# Fitting a minibinder to a TtsA-like glycoside hydrolase

We begin with a 66-residue minibinder that has no settled position on its target, a TtsA-like glycoside hydrolase family 108 domain-containing protein. Every structure and binding effect here is predicted, not measured.

The starting design: SEHERLVAEVNAAVERQFRRRGLSLSALPIYAEAFAKLPVRNLEMFAADFRRIEEEDDDPDFYLFR

The target: MKENFDKALELLLKHEGGYVNHPSDPGGITNLGVTKKVYEDWVGHEVTEEDMKKLTPEDVAPIYLENYWEKARCDFLPSGIDYIVFDWAVNSGVSRSSKGLQKCCGAEPDGIIGPKTLALLEGQNKRYMVEKFKEIRQDFYKSLDTFDTFGNGWTSRNNEVTEVALEMVDD

Each round edits the best binder so far, which we call the working design, and is judged against it. Residues belong to the binder unless identified as the target's.

## Round 1

We change phenylalanine 65 to aspartate, in the binder's tail, where it has no reliable contacts. The edit is predicted to diminish binding, so we keep the start. Neither version takes up a clear position, leaving no contacts to explain the difference.

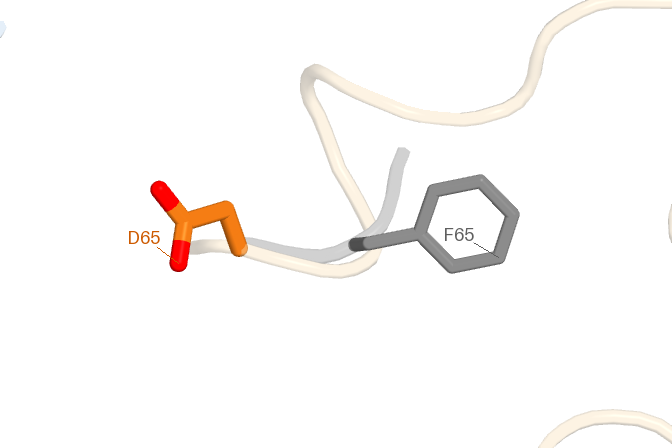
Phenylalanine 65 to aspartate, with the old side chain gray and the new orange; target residues, blue in these close-ups, are too distant to appear here. Each close-up shows one of several predicted models, with close polar atoms joined by dashes; a bond that most other predictions lack is treated as absent in the text.

## Round 2

Next comes isoleucine 30 to glutamate, in the second helix, again with no established partner. The calculation favors it, and this becomes the working design.

The binder now has a defined position, with Glu30 lying against the target's Lys116 and forming a salt bridge. The opposite charges may help, though so may simply removing isoleucine.

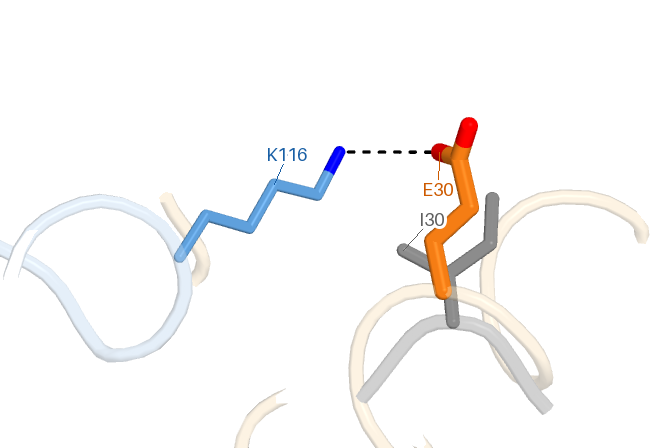
Isoleucine 30 to glutamate, beside target Lys116.

## Round 3

In the third helix we try methionine 45 to leucine, where methionine rests on the target's Asp75 and Phe76. Predicted binding is essentially unchanged, and methionine stays. Leucine touches the same pair, suggesting that either medium-sized hydrophobic side chain can cover this patch.

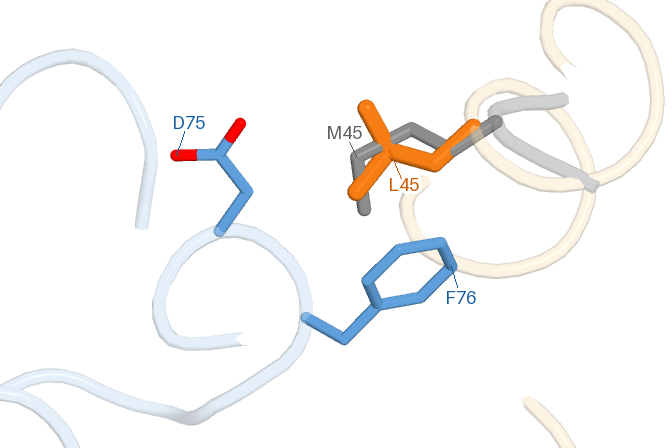
Methionine 45 to leucine, with target Asp75 and Phe76.

## Round 4

Next door, we change phenylalanine 46 to valine. The original ring nestles against the target's Phe76, Pro115 and Leu118. The calculation strongly disfavors this edit, and we drop it. The binder loses its defined position, probably because valine is too short to span that hydrophobic surface.

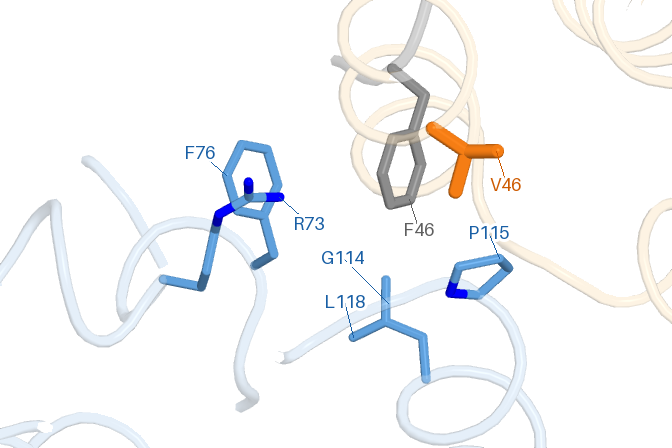
Phenylalanine 46 to valine, among target Arg73, Phe76, Gly114, Pro115 and Leu118.

## Round 5

Now we combine glutamate 30 to glycine, arginine 41 to aspartate, aspartate 49 to asparagine and tyrosine 63 to aspartate. The first three originals form salt bridges with the target's Lys116, Glu3 and Arg73, respectively; the tyrosine touches its Arg73 and Ile112.

The set is predicted to diminish binding sharply and is discarded. No reliable placement remains. Losing several charge pairs at once is a plausible cause.

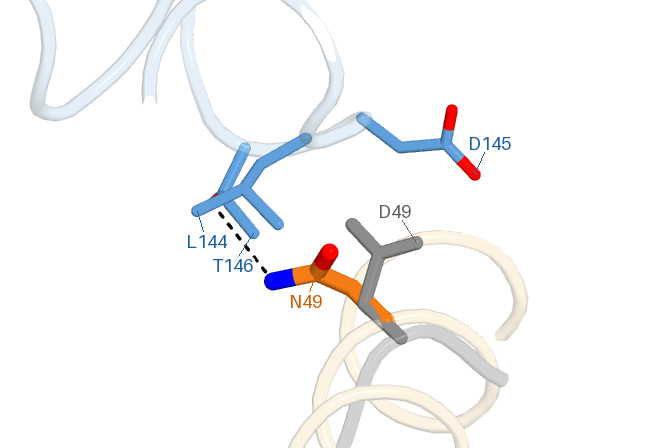
Aspartate 49 to asparagine, with target Leu144, Asp145 and Thr146.

## Round 6

Consider glutamate 30 to valine, replacing the salt-bridge partner of the target's Lys116. The calculation is about indifferent, so glutamate stays.

Valine still leans on that lysine. Elsewhere, Phe62 gains contact with target Arg73, while Arg66 loses a backbone hydrogen bond to target Lys116. The salt bridge therefore seems dispensable, although the contacts don't explain why valine serves better than the starting isoleucine.

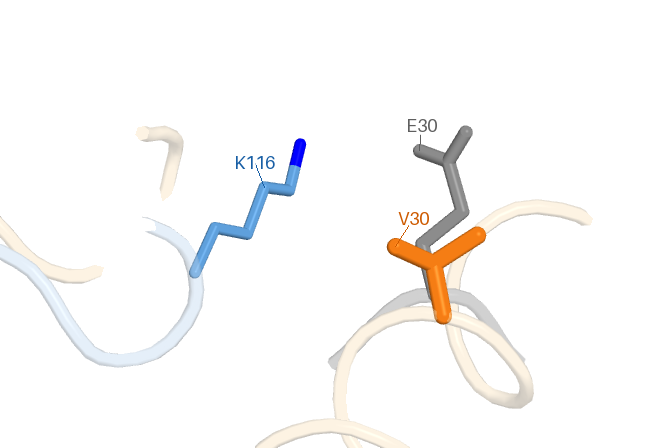
Glutamate 30 to valine, beside target Lys116.

## Round 7

This round joins alanine 12 to arginine, asparagine 42 to glutamate, phenylalanine 46 to tryptophan and aspartate 61 to phenylalanine. Ala12 and Asp61 have no steady partners. Asn42 touches the target's Phe76 and hydrogen-bonds to its backbone, while Phe46 covers the adjoining hydrophobic patch.

The combination is heavily disfavored, and we leave it. The binder can no longer be placed reliably. Disturbing Asn42 may contribute, but no single edit can be blamed.

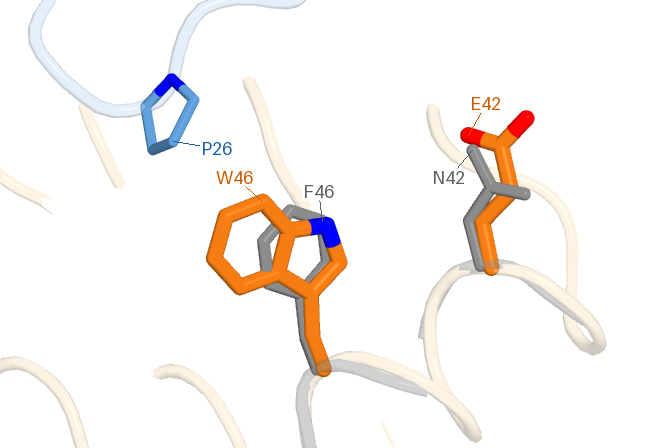
Phenylalanine 46 to tryptophan and asparagine 42 to glutamate, with target Pro26.

## Round 8

We try proline 39 to lysine, asparagine 42 to leucine and arginine 66 to glutamine. Pro39 meets target Glu122, and Asn42 meets target Phe76. Arg66 pairs with the target's Asp110 and contacts its Ile112 and Lys116.

Predicted binding diminishes greatly, so the working design stands. The placement dissolves, perhaps because leucine cannot supply asparagine's side-chain hydrogen bond and glutamine lacks arginine's charge.

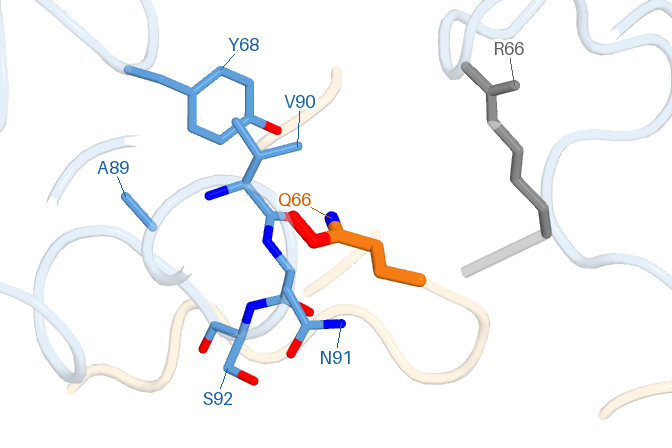
Arginine 66 to glutamine, with target Tyr68, Ala89, Val90, Asn91 and Ser92.

## Round 9

Here the edit is arginine 41 to histidine. The arginine lies against the target's Met1 and forms a salt bridge with its Glu3. Predicted binding holds about level, and we keep arginine. Histidine preserves the methionine contact without the bridge, so this charge pair appears to add little.

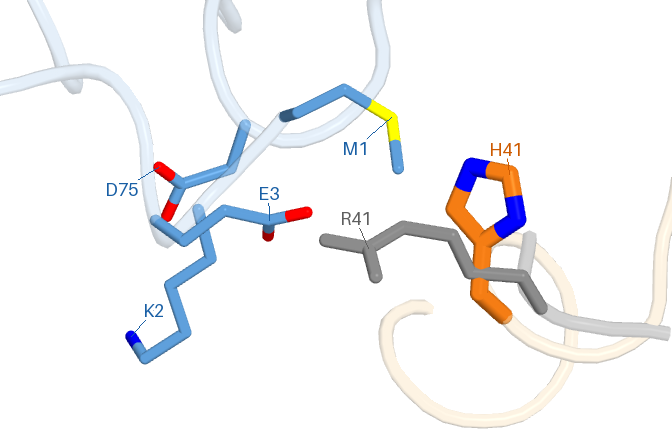
Arginine 41 to histidine, near target Met1, Lys2, Glu3 and Asp75.

## Round 10

Take lysine 37 to valine, proline 39 to alanine and arginine 66 to serine. The first two originals touch the target's Ala119 and Glu122, respectively, and the arginine bridges to its Asp110.

The calculation strongly disfavors the trio, and none is kept. No dependable arrangement emerges. Proline may have been shaping the loop between helices, though the tail edit could matter too.

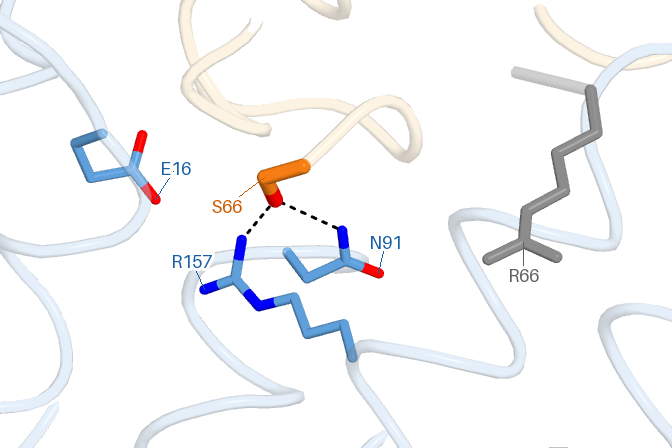
Arginine 66 to serine, with target Glu16, Asn91 and Arg157.

## Round 11

We make glutamate 30 to arginine, methionine 45 to tryptophan, tyrosine 63 to leucine and phenylalanine 65 to tryptophan. On the target, the glutamate meets Lys116, the methionine Asp75 and Phe76, and the tyrosine Arg73 and Ile112; the phenylalanine only grazes Pro115.

These edits are predicted to diminish binding severely and are set aside. The binder's position becomes uncertain. Tryptophan might crowd position 45, where leucine fits, but that effect isn't isolated.

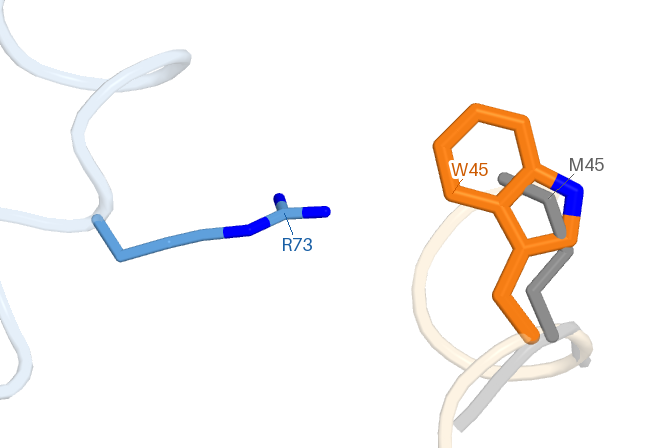
Methionine 45 to tryptophan, with target Arg73.

## Round 12

Next are lysine 37 to glutamate, phenylalanine 46 to arginine, aspartate 49 to proline and phenylalanine 65 to valine. In order, the originals touch the target's Ala119, its hydrophobic patch, its Arg73 and, faintly, its Pro115.

This variant is disfavored by a wide margin and dropped. It finds no clear seat. Charge on a hydrophobic patch and proline inside a helix are both likely liabilities.

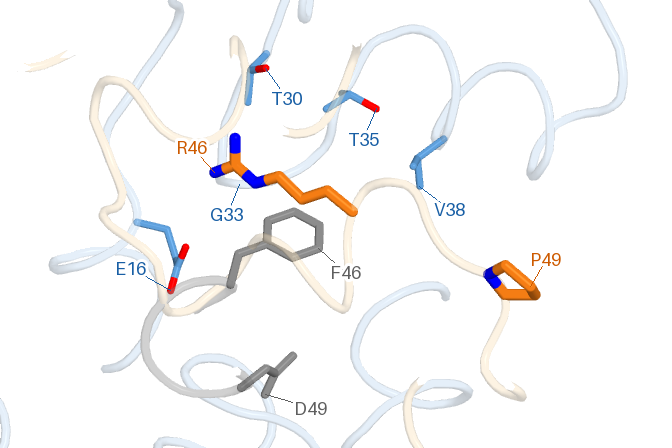
Phenylalanine 46 to arginine and aspartate 49 to proline, with target Glu16, Thr30, Gly33, Thr35 and Val38.

## Round 13

Now come phenylalanine 35 to tryptophan, asparagine 42 to glutamine, phenylalanine 46 to glutamine and tyrosine 63 to leucine. Phe35 rests on target Pro115, Asn42 on target Phe76, and Phe46 on both; Tyr63 reaches target Arg73 and Ile112.

Expected binding diminishes steeply, and nothing carries forward. The placement is unresolved. Losing the ring at 46 could be enough, judging by round 4.

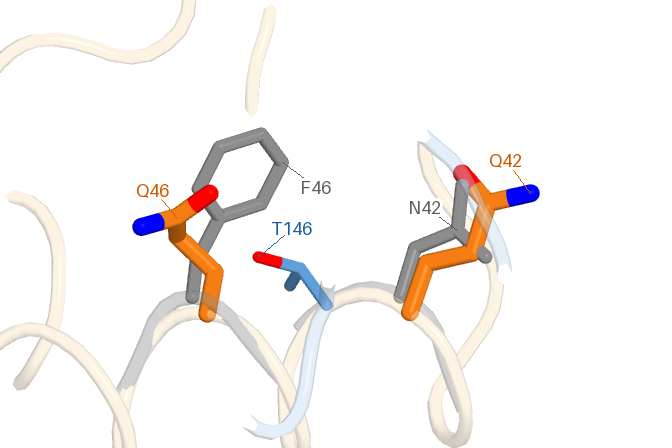
Phenylalanine 46 to glutamine and asparagine 42 to glutamine, with target Thr146.

## Round 14

We group leucine 38 to threonine, arginine 41 to isoleucine and asparagine 42 to tryptophan. On the target, the leucine covers Leu118 and Ala119, the arginine meets Met1 and Glu3, and the asparagine meets Phe76.

The calculation heavily disfavors the group, so we pass on it. There is no trustworthy placement, possibly reflecting lost hydrophobic cover at 38 or excess bulk at 42.

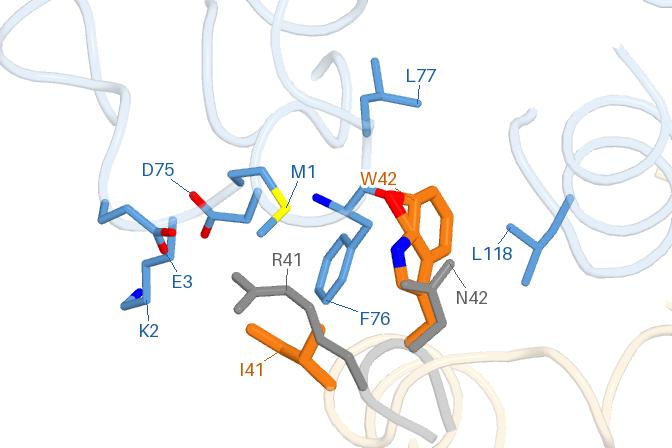
Asparagine 42 to tryptophan and arginine 41 to isoleucine, with target residues including Met1, Glu3, Phe76 and Leu118.

## Round 15

We combine aspartate 49 to isoleucine, phenylalanine 65 to aspartate and arginine 66 to histidine. Asp49 and Arg66 form salt bridges with target Arg73 and Asp110, respectively, while Phe65 brushes target Pro115. The set is predicted to boost binding, and all three edits enter the working design.

Ile49 now rests on target Phe76. Asp65 tucks against the target's Ile112, Gly114 and Lys116, hydrogen-bonding to the backbone of its Gly114, Lys116 and Thr117 and to that threonine's side chain. His66 makes backbone hydrogen bonds to target Asp110 and Lys116, and Leu64 gains contact with target Pro115.

Aspartate suits the start of a helix, where backbone amides lack partners, so Asp65 plausibly caps this target helix. Yet the same edit alone is disfavored in round 1. Its value seems to depend on context, and the credit here belongs to the group.

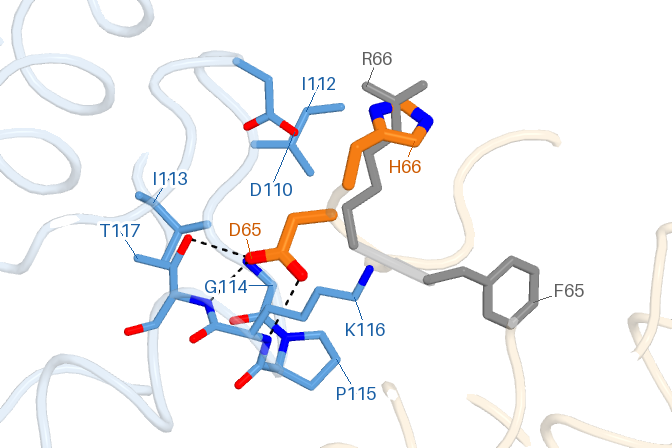
Phenylalanine 65 to aspartate and arginine 66 to histidine, with target Asp110 and Ile112 through Thr117.

## Round 16

Our edits are tyrosine 31 to threonine, phenylalanine 35 to serine and arginine 41 to isoleucine. Both rings touch target Pro115, the tyrosine also meets target Lys116, and the arginine contacts target Met1 and Glu3.

Binding is predicted to diminish greatly, so we retain the originals. The binder loses its clear position; small polar side chains probably cannot cover the proline as the rings do.

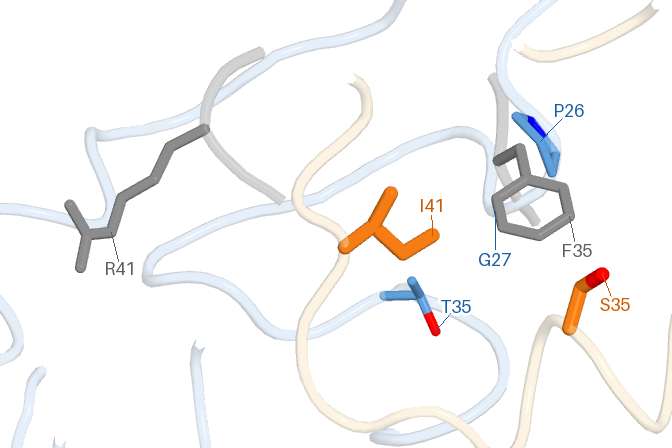
Arginine 41 to isoleucine and phenylalanine 35 to serine, with target Pro26, Gly27 and Thr35.

## Round 17

We try alanine 27 to arginine, phenylalanine 46 to tryptophan, aspartate 58 to leucine and aspartate 61 to serine. Only Phe46 has steady contacts, with the target's Phe76, Pro115 and Leu118. The calculation strongly favors this set, which becomes the working design.

Trp46 keeps those partners and adds target Gly114. Ser61 skims target Ile112, Leu58 has no steady partner, and Tyr31 loses contact with target Pro115. Arg27 sits near the like-charged target Lys116, hardly an obvious advantage.

The larger ring may fill the patch better, and removing two negative charges could also matter. Tryptophan also appears in round 7's disfavored set, so it guarantees nothing.

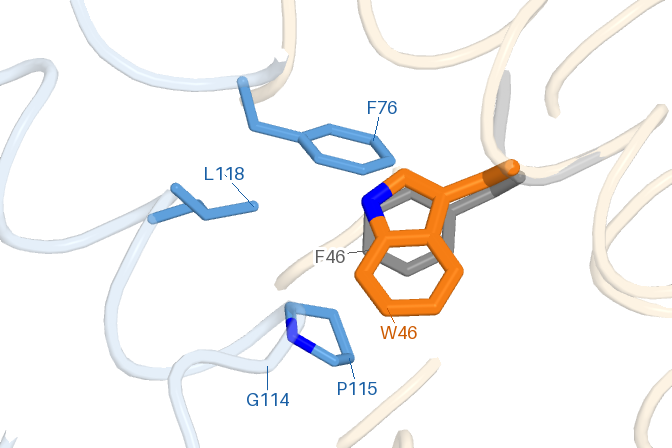
Phenylalanine 46 to tryptophan, among target Phe76, Gly114, Pro115 and Leu118.

## Round 18

Here we have asparagine 42 to glutamate, tyrosine 63 to phenylalanine, aspartate 65 to leucine and histidine 66 to proline. Asn42 touches target Phe76 and Tyr63 target Arg73, while Asp65 and His66 supply the hydrogen bonds from round 15.

The set is predicted to diminish binding sharply and is rejected. No definite placement survives. Leucine lacks aspartate's hydrogen-bond acceptors and proline has no backbone amide hydrogen, so the tail may lose its hold.

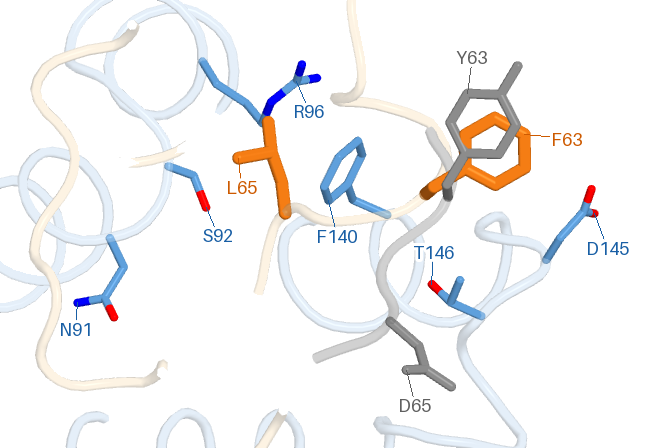
Aspartate 65 to leucine and tyrosine 63 to phenylalanine, with target residues including Asn91, Arg96, Phe140 and Asp145.

## Round 19

Consider arginine 27 to glutamine, asparagine 42 to aspartate, methionine 45 to valine and isoleucine 53 to valine. Arg27 lies near target Lys116, Asn42 touches target Phe76, Met45 covers target Asp75 and Phe76, and Ile53 has no steady partner. The calculation strongly disfavors the combination, leaving the working design unchanged.

The binder does remain seated. Gln27 hydrogen-bonds to target Lys116, and Glu30 gains close contact with that lysine. However, Asp42 brings negative charge near target Glu122, and Val45 no longer reaches target Asp75. Repulsion and reduced coverage plausibly outweigh the gains.

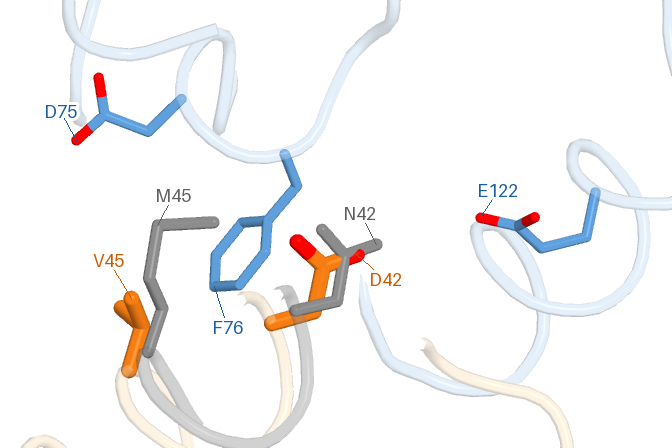
Asparagine 42 to aspartate and methionine 45 to valine, with target Asp75, Phe76 and Glu122.

## What this target wants

The best variant in the series is round 17's, strongly favored over the start by the calculation. It carries the edits of rounds 2, 15 and 17.

Its sequence: SEHERLVAEVNAAVERQFRRRGLSLSRLPEYAEAFAKLPVRNLEMWAAIFRRIEEEDLDPSFYLDH

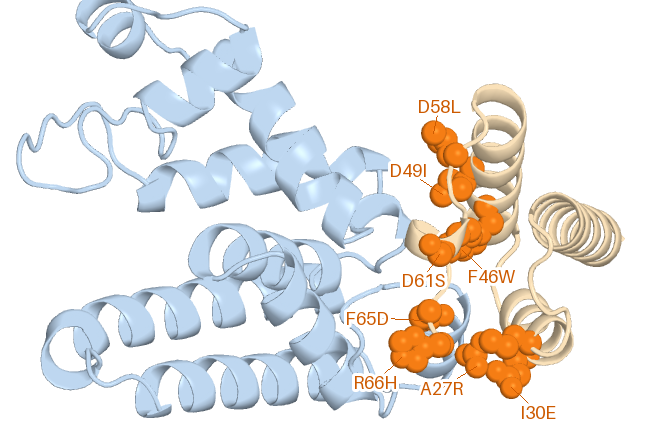
The final complex, with the target pale blue, the binder pale orange and side chains differing from the start as orange spheres.

The predictions favor a large aromatic at binder position 46, covering the target's Phe76, Pro115 and Leu118. The best design uses tryptophan, and swapping phenylalanine for valine is enough to unseat the binder. Around target Phe76, they favor a design with neutral asparagine at 42, methionine or leucine at 45, and isoleucine at 49.

They also favor a tail that hydrogen-bonds to the target's Gly114 to Thr117 stretch, here through Asp65 and the backbone of residue 66. Rings at 31 and 35 and leucine at 38 cover the target helix running from Pro115. Apart from positions 45 and 46, these preferences rest largely on grouped edits and are less certain.

The salt bridges from 30 and 41 each look negotiable. What the predictions suggest avoiding is shrinking the central ring, stripping the surrounding hydrophobic contacts, putting negative charge at 42 near target Glu122, or removing the tail's hydrogen-bonding groups.